The target is a small secreted protein from Hypocreales.

Target sequence: MQFSKILFALAATASAAPLAAREPDWIIQGLSRTCDAQDTSCTWNFSINDQQSEPTGCVYEVHAAGGQPASRSNGGPVTCGPYTVTSGWSGQFGEGAGFTTFAVHDYARNEIGYPAFTDSEVAAGNVPDKAFHVEKTN

Starting antibody Fv, numbered sequentially along each chain: VH: QITLKESGPTLVKPTQTLTLTCTFSGFSLDAAGTLVSWIRQPPGKALEWLASIKFDDLIANNPSLKSRLTVTKDTSKNQVVLTMTNMDPVDTATYYCARSLHLGLIGTGLDVWGQGTLVTVSS VL: DIQMTQSPSSLSTSVGDRVTITCRASQGISNDLAWYQQKPGKAPKLLIYAASRLQSGVASRFSGSGSGTDFTFTISSLQPEDVATYFCQQPTRAPGTFGQGTKLEIK

Predicted structure:
């Protein structure tokens, strides 16, 4: 069973029900992070699926900076096809509750979304695809 | 327009429990990257973070006050509630609720604050 | 806990002068630093986030720099309305700690 039902969700503009005045979800697919043993560099790898076209691949490095290891450091901006992506790590909820939020911005469409993943989700591997809300920037 | 407002008693006696409600509008705490924080400021002193609650119900409390604080939310009412037990005169402060956003590289700051409420603890 | 130490604790200077306030973190915090302005009887107002990014609607005379442990906040040309107390904060390492503040006055 493919994600053909995701393509059906991409056709939400063609569904029988009138669209609400909000943007369709985008999906982060296949998210992973690989860090070196010294935590001096981590690589993020995922795809962005707007449910209207082929998913866009995104791969970029985050480096240790400002007295923090790479796994606790902010990343980007990086260009992934039509998207500009940044990431920020936060430990404001304490040790063991760290999380990374991405800003996924399509400047041409004036659309942005903010998918987030916990350190636990990332460490467990096989991160499930995650739909996220998209909003207009204008 | 985003607003937050603190409500609750302005005078408490030592040992009593303080309950403050933050009522907000113009955003949902269920939105990704959104948090509400409680901060206090004793008169003429530095700001002190008390607690935060995240969109997925994760809560963090200041460890120095750990057993005294409870934070809950009611998303249907756009409210966050702080409960602080065993109040003491040193807890006299202006109490604020504020929103913070963690939006990728950008935006870990308290970008919208309530007006604050002065709570006096007097024996 | 990460302690945030501001310097100076107070400062008095003239309209049009350049103002510099420093903030030192006891541990590395990357660029996760915010600066606030607080006027008497008012809630703090966010000016700078991520050490150097200007909050929307904030005048361009305000700026910030730094990474790691040492951070600087600058007003390029002091205006009368800038009389306030200024605070730094690291908001991304629990507990999110504030500096003790710098009171800015005009001579």
């Amino acid at each position: 069973m493919q994600f053909s039902k995701i393509l059906f969700a991409l056709a939400a503009t063609a569904s029988a029900a009138p669209l609400a005045a909000r943007e369709p979800d985008w999906i982060i697919q296949g998210l992973s992070r690989t860090c070196d043993a010294q935590d001096t560099s981590c690589t993020w790898n995922f795809s962005i699926n707007d449910q209207q076209s082929e998913p866009t691949g995104c791969v970029y490095e985050v480096h240790a900076a400002g007295g923090q290891p790479a796994s606790r450091s902010n990343g980007g901006p990086v260009t992934c096809g039509p998207y500009t992506v940044t990431s920020g790590w936060s430990g404001q909820f304490g040790e063991g509750a760290g999380f990374t939020t991405f800003a996924v911005h399509d400047y041409a469409r004036n659309e942005i979304g903010y998918p987030a993943f916990t350190d636990s989700e990332v460490a467990a591997g096989n991160v499930p695809d995650k739909a996220f809300h998209v909003e207009k920037t204008n | 327009q985003i607003t937050l407002k603190e409500s609750g008693p302005t005078l408490v006696k030592p040992t009593q429990t303080l309950t403050l409600t933050c009522t907000f509008s113009g955003f949902s705490l269920d939105a990704a990257g959104t948090l509400v924080s409680w901060i206090r400021q004793p008169p003429g002193k530095a700001l002190e973070w008390l607690a935060s609650i995240k969109f997925d119900d994760l809560i963090a409390n200041n460890p120095s006050l750990k057993s005294r604080l409870t934070v809950t939310k009611d998303t249907s009412k756009n409210q966050v509630v702080l409960t602080m037990t065993n109040m003491d005169p040193v807890d006299t402060a202006t109490y604020y609720c504020a929103r913070s956003l963690h939006l990728g590289l950008i935006g870990t700051g308290l970008d919208v604050w309530g007006q604050g409420t002065l709570v006096t603890v007097s024996s | 806990d990460i302690q945030m130490t501001q310097s100076p604790s107070s400062l008095s200077t003239s309209v049009g002068d350049r103002v510099t306030i420093t903030c030192r973190a006891s541990q590395g915090i990357s660029n996760d630093l915010a600066w606030y302005q607080q006027k008497p009887g008012k809630a703090p107002k966010l000016l700078i986030y991520a050490a150097s990014r200007l909050q929307s609607g904030v005048a361009s005379r305000f700026s910030g720099s730094g990474s790691g442990t040492d951070f600087t906040f600058t007003i390029s040309s002091l205006q009368p309305e800038d009389v306030a107390t200024y605070f730094c904060q690291q908001p991304t390492r629990a507990p999110g700690t504030f500096g003790q503040g710098t009171k800015l006055e005009i001579k």

All structures and binding outcomes here are computed predictions, and none has been checked by experiment.

The first candidate carries heavy-chain His102Arg, in CDR-H3, and is predicted to bind far worse than the starting design. The histidine lies against target Gly88, Trp89, Ser90 and Phe99, and hydrogen-bonds to target Thr101 through both side chain and backbone. With arginine, the model finds no reliable pose. Probably a long, charged side chain cannot replace a compact ring here. The starting design remains the incumbent.

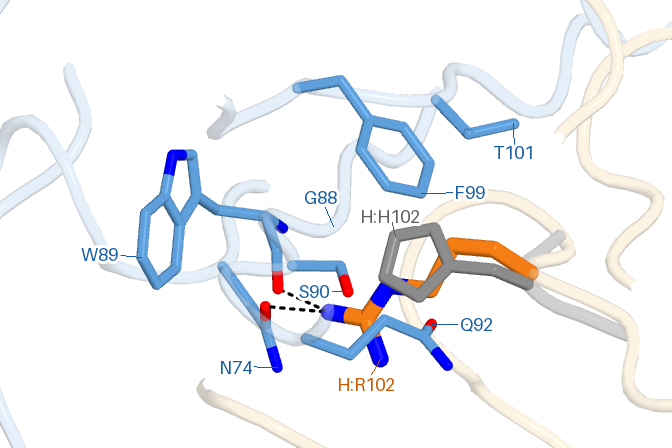
Heavy-chain His102Arg, with the old side chain in gray, the new one in orange, and target residues including Trp89, Phe99 and Thr101 in blue. These views use one predicted model apiece and draw its polar contacts as dashes; only those that persist from model to model count as bonds in the text.

With heavy-chain Ser52Asp, in CDR-H2, predicted affinity decreases sharply. The serine rests against target Phe93, and the variant cannot be placed with confidence. The likely cost is pressing a carboxylate against an aromatic ring, which offers little in return for the water it displaces.

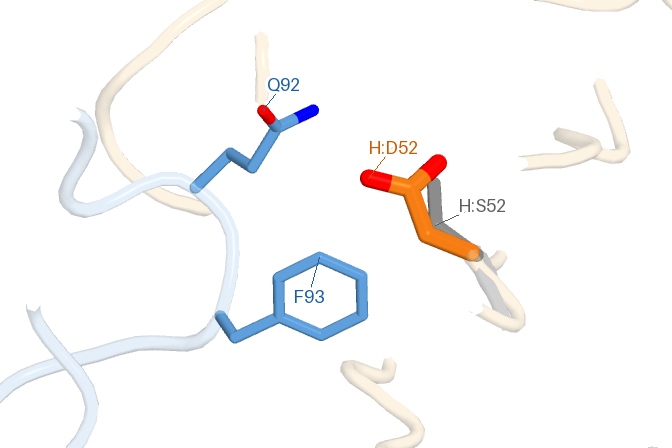
Heavy-chain Ser52Asp, overlaid on the earlier design's pose, beside target Gln92 and Phe93.

Heavy-chain Gly107Phe, in CDR-H3, is predicted to bind better and becomes the incumbent. The glycine has no steady target contact, and the new ring only grazes target Gln92. Nearby, heavy-chain His102 gains a hydrogen bond to the backbone of target Gly88 and packs against target Thr101, while losing its own backbone bond to that threonine. The benefit may therefore be indirect, through the way the loop sits.

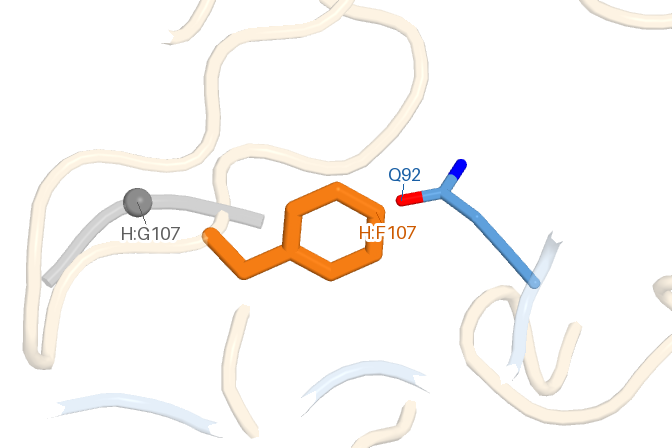
Heavy-chain Gly107Phe next to target Gln92.

In the same loop, heavy-chain Gly104Glu brings a large decrease in predicted affinity and is dropped. The glycine makes a backbone-to-backbone hydrogen bond with Gly88, in a target strand, whereas the glutamate variant has no trustworthy pose. So close an approach plausibly leaves little room for a side chain.

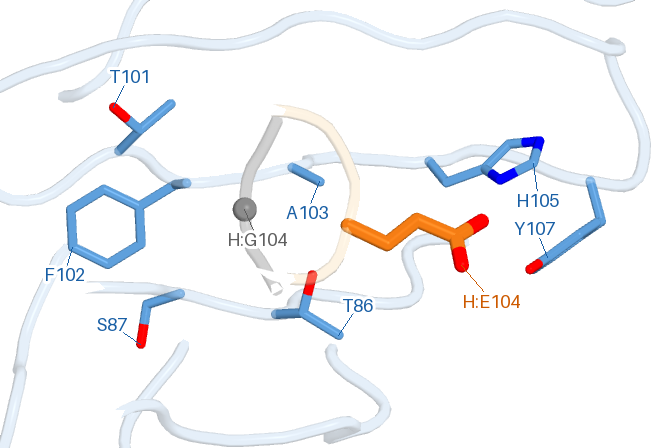
Heavy-chain Gly104Glu among target residues including Thr86, Ser87, Thr101 and Ala103.

Light-chain Gly96Trp, in CDR-L3, increases predicted affinity and is carried forward. Where glycine makes no lasting contact, tryptophan packs against target Gln92 and Phe93 and hydrogen-bonds to the Gln92 backbone. An indole suits this target loop, offering both a broad face and a hydrogen-bond donor. The heavy chain adjusts too: its Ala32 meets target Pro115, its Phe55 meets target Ala116, and its Asp56 nears the like charge of target Glu121. Hydrogen bonds are lost from heavy-chain His102 to target Gly88 and Thr101, and from heavy-chain Leu105 to target Thr86, but the gains apparently outweigh them.

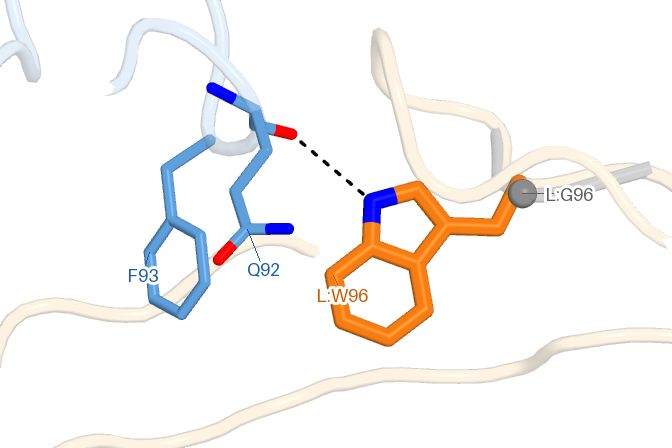
Light-chain Gly96Trp with target Gln92 and Phe93, the old binder overlaid on the new pose.

The next candidate, heavy-chain Lys54Gly + Ile59Lys in CDR-H2, is predicted to bind far better and takes over as incumbent. Lys54 lies across target Phe93 and Phe99, while glycine only brushes Phe93, as does either residue at position 59. Heavy-chain Phe55 now reaches target Phe99 and heavy-chain His102 settles against target Gly88 and Ser90, although His102 loses a hydrogen bond to target Gln92 and light-chain Trp96 loses its packing on target Phe93. Clearing a charged side chain from an aromatic patch is an attractive explanation, but neither edit is tested alone.

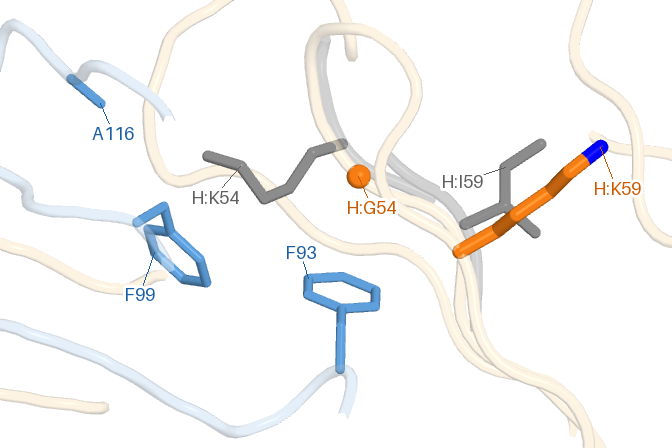
Heavy-chain Lys54Gly + Ile59Lys near target Phe93, Phe99 and Ala116.

Heavy-chain Leu35Ala, in CDR-H1, is predicted to bind better and is kept. The leucine packs against target Phe93, whereas alanine only skims it and Gln92. Heavy-chain Ala32 also leaves target Pro115, and light-chain Pro91 gives up a backbone hydrogen bond to target Gln92. These losses do not explain the improvement.

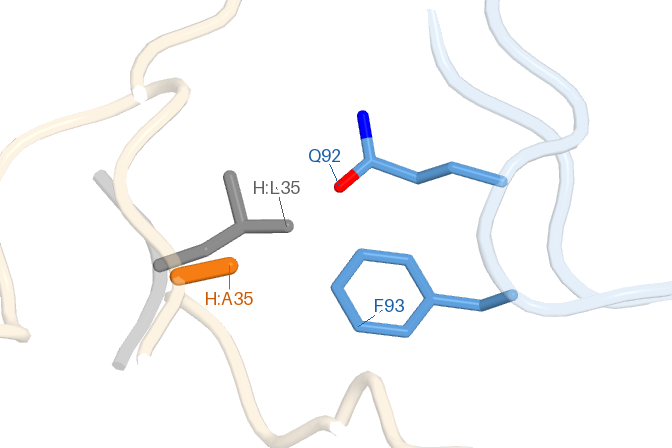
Heavy-chain Leu35Ala beside target Gln92 and Phe93.

Heavy-chain Ala60Val, in CDR-H2, leaves predicted affinity about where it is, so the incumbent stays. Both side chains sit against target Phe93. There seems to be room for the extra methyl groups, but no reward for them.

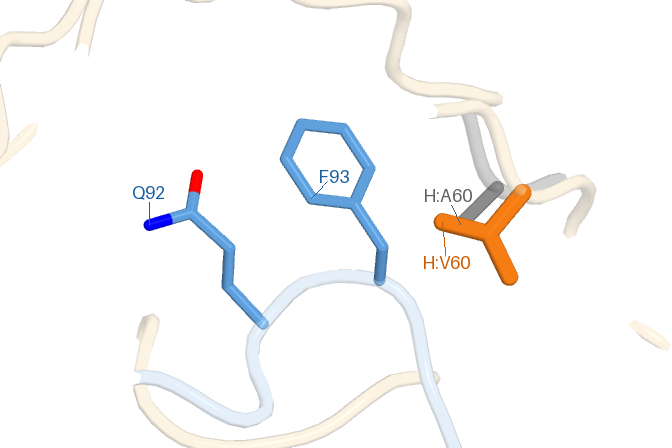
Heavy-chain Ala60Val with target Gln92 and Phe93.

Heavy-chain Leu58Met + Phe107Asn, spanning CDR-H2 and CDR-H3, is predicted to bind about as well as the incumbent and is not adopted. Methionine covers the same target residues as leucine, namely Phe93, Ala97, Phe99 and Thr118, as befits a similar hydrophobic side chain. Asparagine makes only glancing contact with target Gln92, against which the incumbent's Phe107 now packs. At least in this pairing, the ring at 107 is dispensable.

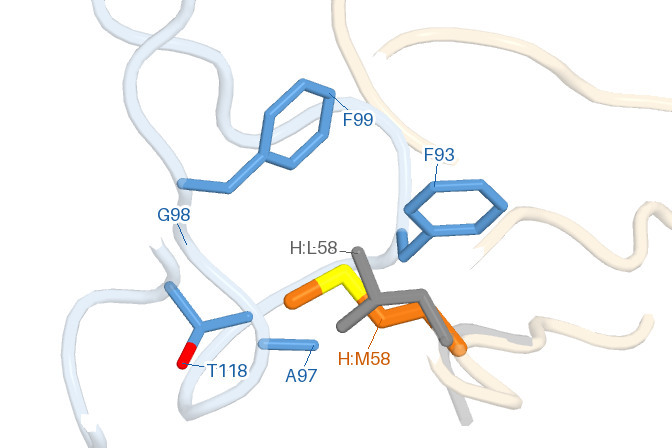
Heavy-chain Leu58Met among target residues including Phe93, Ala97, Phe99 and Thr118.

With heavy-chain Gly104Asn, in CDR-H3, the design is predicted to bind far worse. In the incumbent, the glycine backbone hydrogen-bonds to target Thr101. Asparagine trades this for faint contacts with target Thr86, Ala103 and Tyr114, and heavy-chain His102 loses its packing on target Gly88 and its hydrogen bonds to Thr101. Since a neutral replacement fares badly just as glutamate does, the site probably needs glycine's small size or backbone freedom.

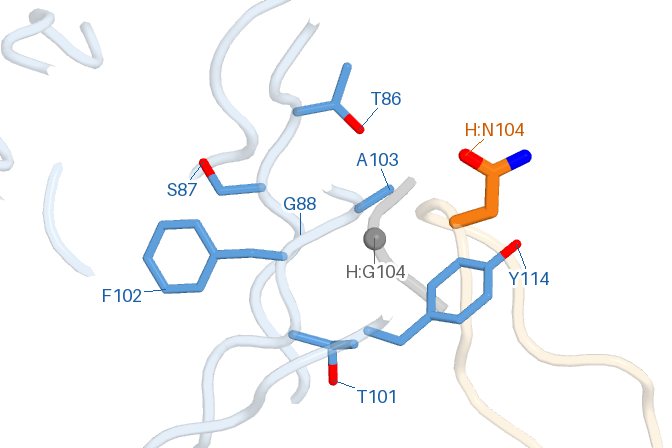
Heavy-chain Gly104Asn with target residues including Thr86, Gly88, Thr101, Ala103 and Tyr114.

Light-chain Ala94Ile, in CDR-L3, makes no real difference to predicted affinity, and alanine is retained. Its backbone hydrogen bond to the backbone of target Gln92 gives way to isoleucine packing against target Phe93 and Gly94. The two interactions may be of similar worth.

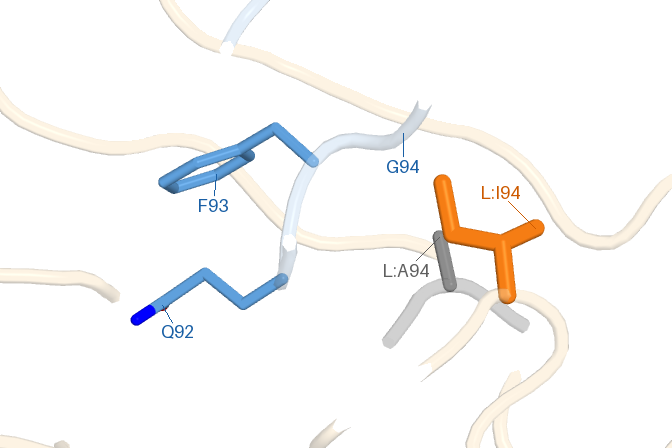
Light-chain Ala94Ile alongside target Gln92, Phe93 and Gly94.

For heavy-chain Leu103Phe + Phe107Lys, both in CDR-H3, predicted affinity decreases and the incumbent holds. Phenylalanine at 103 keeps leucine's contact with target Tyr114, while lysine at 107 exchanges packing on target Gln92 for a hydrogen bond to the backbone of target Trp89. The bulkier ring or the cost of desolvating lysine could be responsible, and this pair cannot tell them apart.

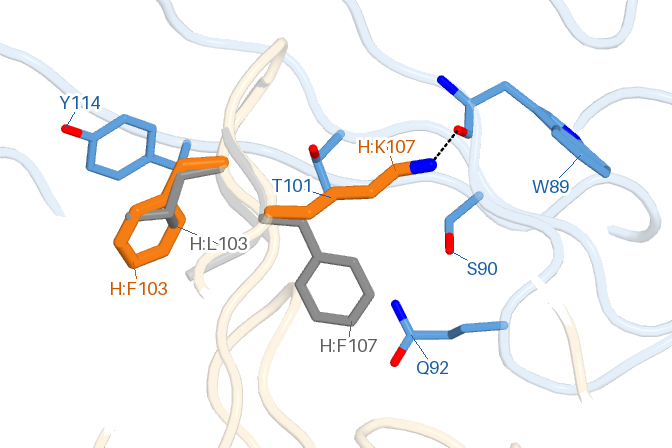
Heavy-chain Leu103Phe + Phe107Lys near target residues including Trp89, Gln92 and Tyr114.

Heavy-chain Ala32Asp + Leu105Thr, in CDR-H1 and CDR-H3, comes out level with the incumbent in predicted affinity and is set aside. Alanine touches target Ala116; aspartate also reaches target Pro115, hydrogen-bonds to the Ala116 backbone and forms a salt bridge with target Lys130. Threonine keeps leucine's contact with target Asn74 but loses Thr86, and target Thr101 loses packing from heavy-chain His102 and a backbone hydrogen bond from heavy-chain Gly104. Gains and losses may cancel, or the new polar contacts may simply be worth little.

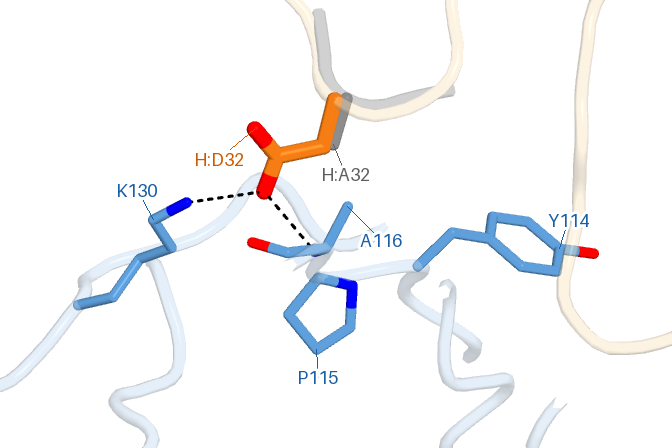
Heavy-chain Ala32Asp with target Tyr114, Pro115, Ala116 and Lys130.

Light-chain Arg93Glu reverses a charge in CDR-L3 with predicted affinity essentially unchanged, and arginine stays. In the incumbent it only brushes target Gln68, Gly91 and Gln92, and glutamate brushes the latter two. Such a loosely engaged position appears indifferent to the sign of its charge.

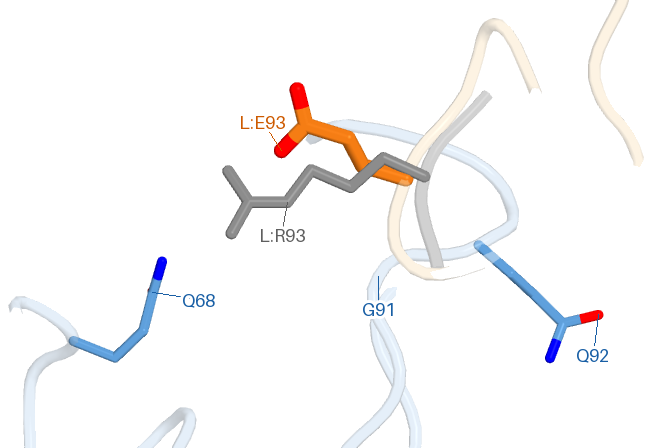
Light-chain Arg93Glu near target Gln68, Gly91 and Gln92.

The candidate with heavy-chain Ala32Val + His102Lys, in CDR-H1 and CDR-H3, is predicted to bind far worse. Valine preserves the contact with target Ala116. Lysine, like histidine, lies against target Gly88, Ser90, Phe99 and Thr101, but the hydrogen bonds to Thr101 are gone. The earlier arginine result makes position 102 the likelier cause, although valine's share is not isolated.

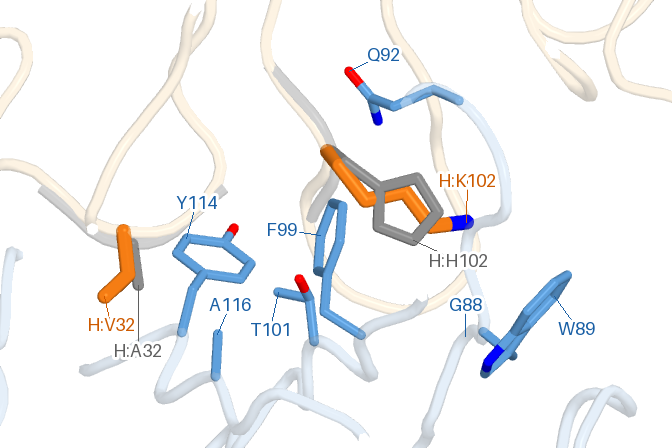
Heavy-chain Ala32Val + His102Lys among target residues including Gly88, Phe99, Thr101 and Ala116.

The best design of the series combines heavy-chain Leu35Ala + Lys54Gly + Ile59Lys + Gly107Phe with light-chain Gly96Trp. It is predicted to bind far better than the start, and its interface is modelled with confidence.

Final sequence: VH: QITLKESGPTLVKPTQTLTLTCTFSGFSLDAAGTAVSWIRQPPGKALEWLASIGFDDLKANNPSLKSRLTVTKDTSKNQVVLTMTNMDPVDTATYYCARSLHLGLIFTGLDVWGQGTLVTVSS VL: DIQMTQSPSSLSTSVGDRVTITCRASQGISNDLAWYQQKPGKAPKLLIYAASRLQSGVASRFSGSGSGTDFTFTISSLQPEDVATYFCQQPTRAPWTFGQGTKLEIK

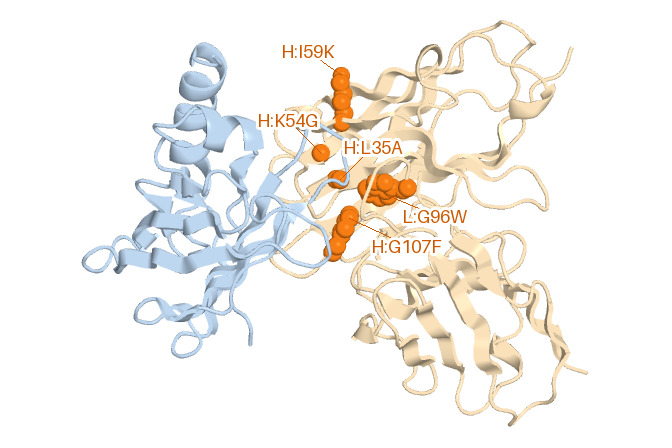
The whole final complex, with the target in pale blue, the binder in pale orange, and side chains that differ from the start as orange spheres.

The predictions favor a binder that fits CDR-H3 closely against the target strands bearing Gly88 and Thr101. That calls for histidine at heavy-chain 102 and glycine at 104, both hydrogen-bonded to target Thr101, with the leucines at 103 and 105 covering target Tyr114, Asn74 and Thr86. Over target Phe93 and Phe99, they favor uncharged heavy-chain surfaces: hydrophobic Phe55 and Leu58, with small residues at 35, 52 and probably 54. Target Gln92 is best met by tryptophan at light-chain 96, supported by heavy-chain 107, where phenylalanine outperforms glycine but an aromatic ring may not be essential.

Heavy-chain 60 and light-chain 93 and 94 tolerate the replacements tried. The changes to avoid, on these predictions, are a long basic residue at heavy-chain 102, a side chain at heavy-chain 104, and an acid at heavy-chain 52 against target Phe93.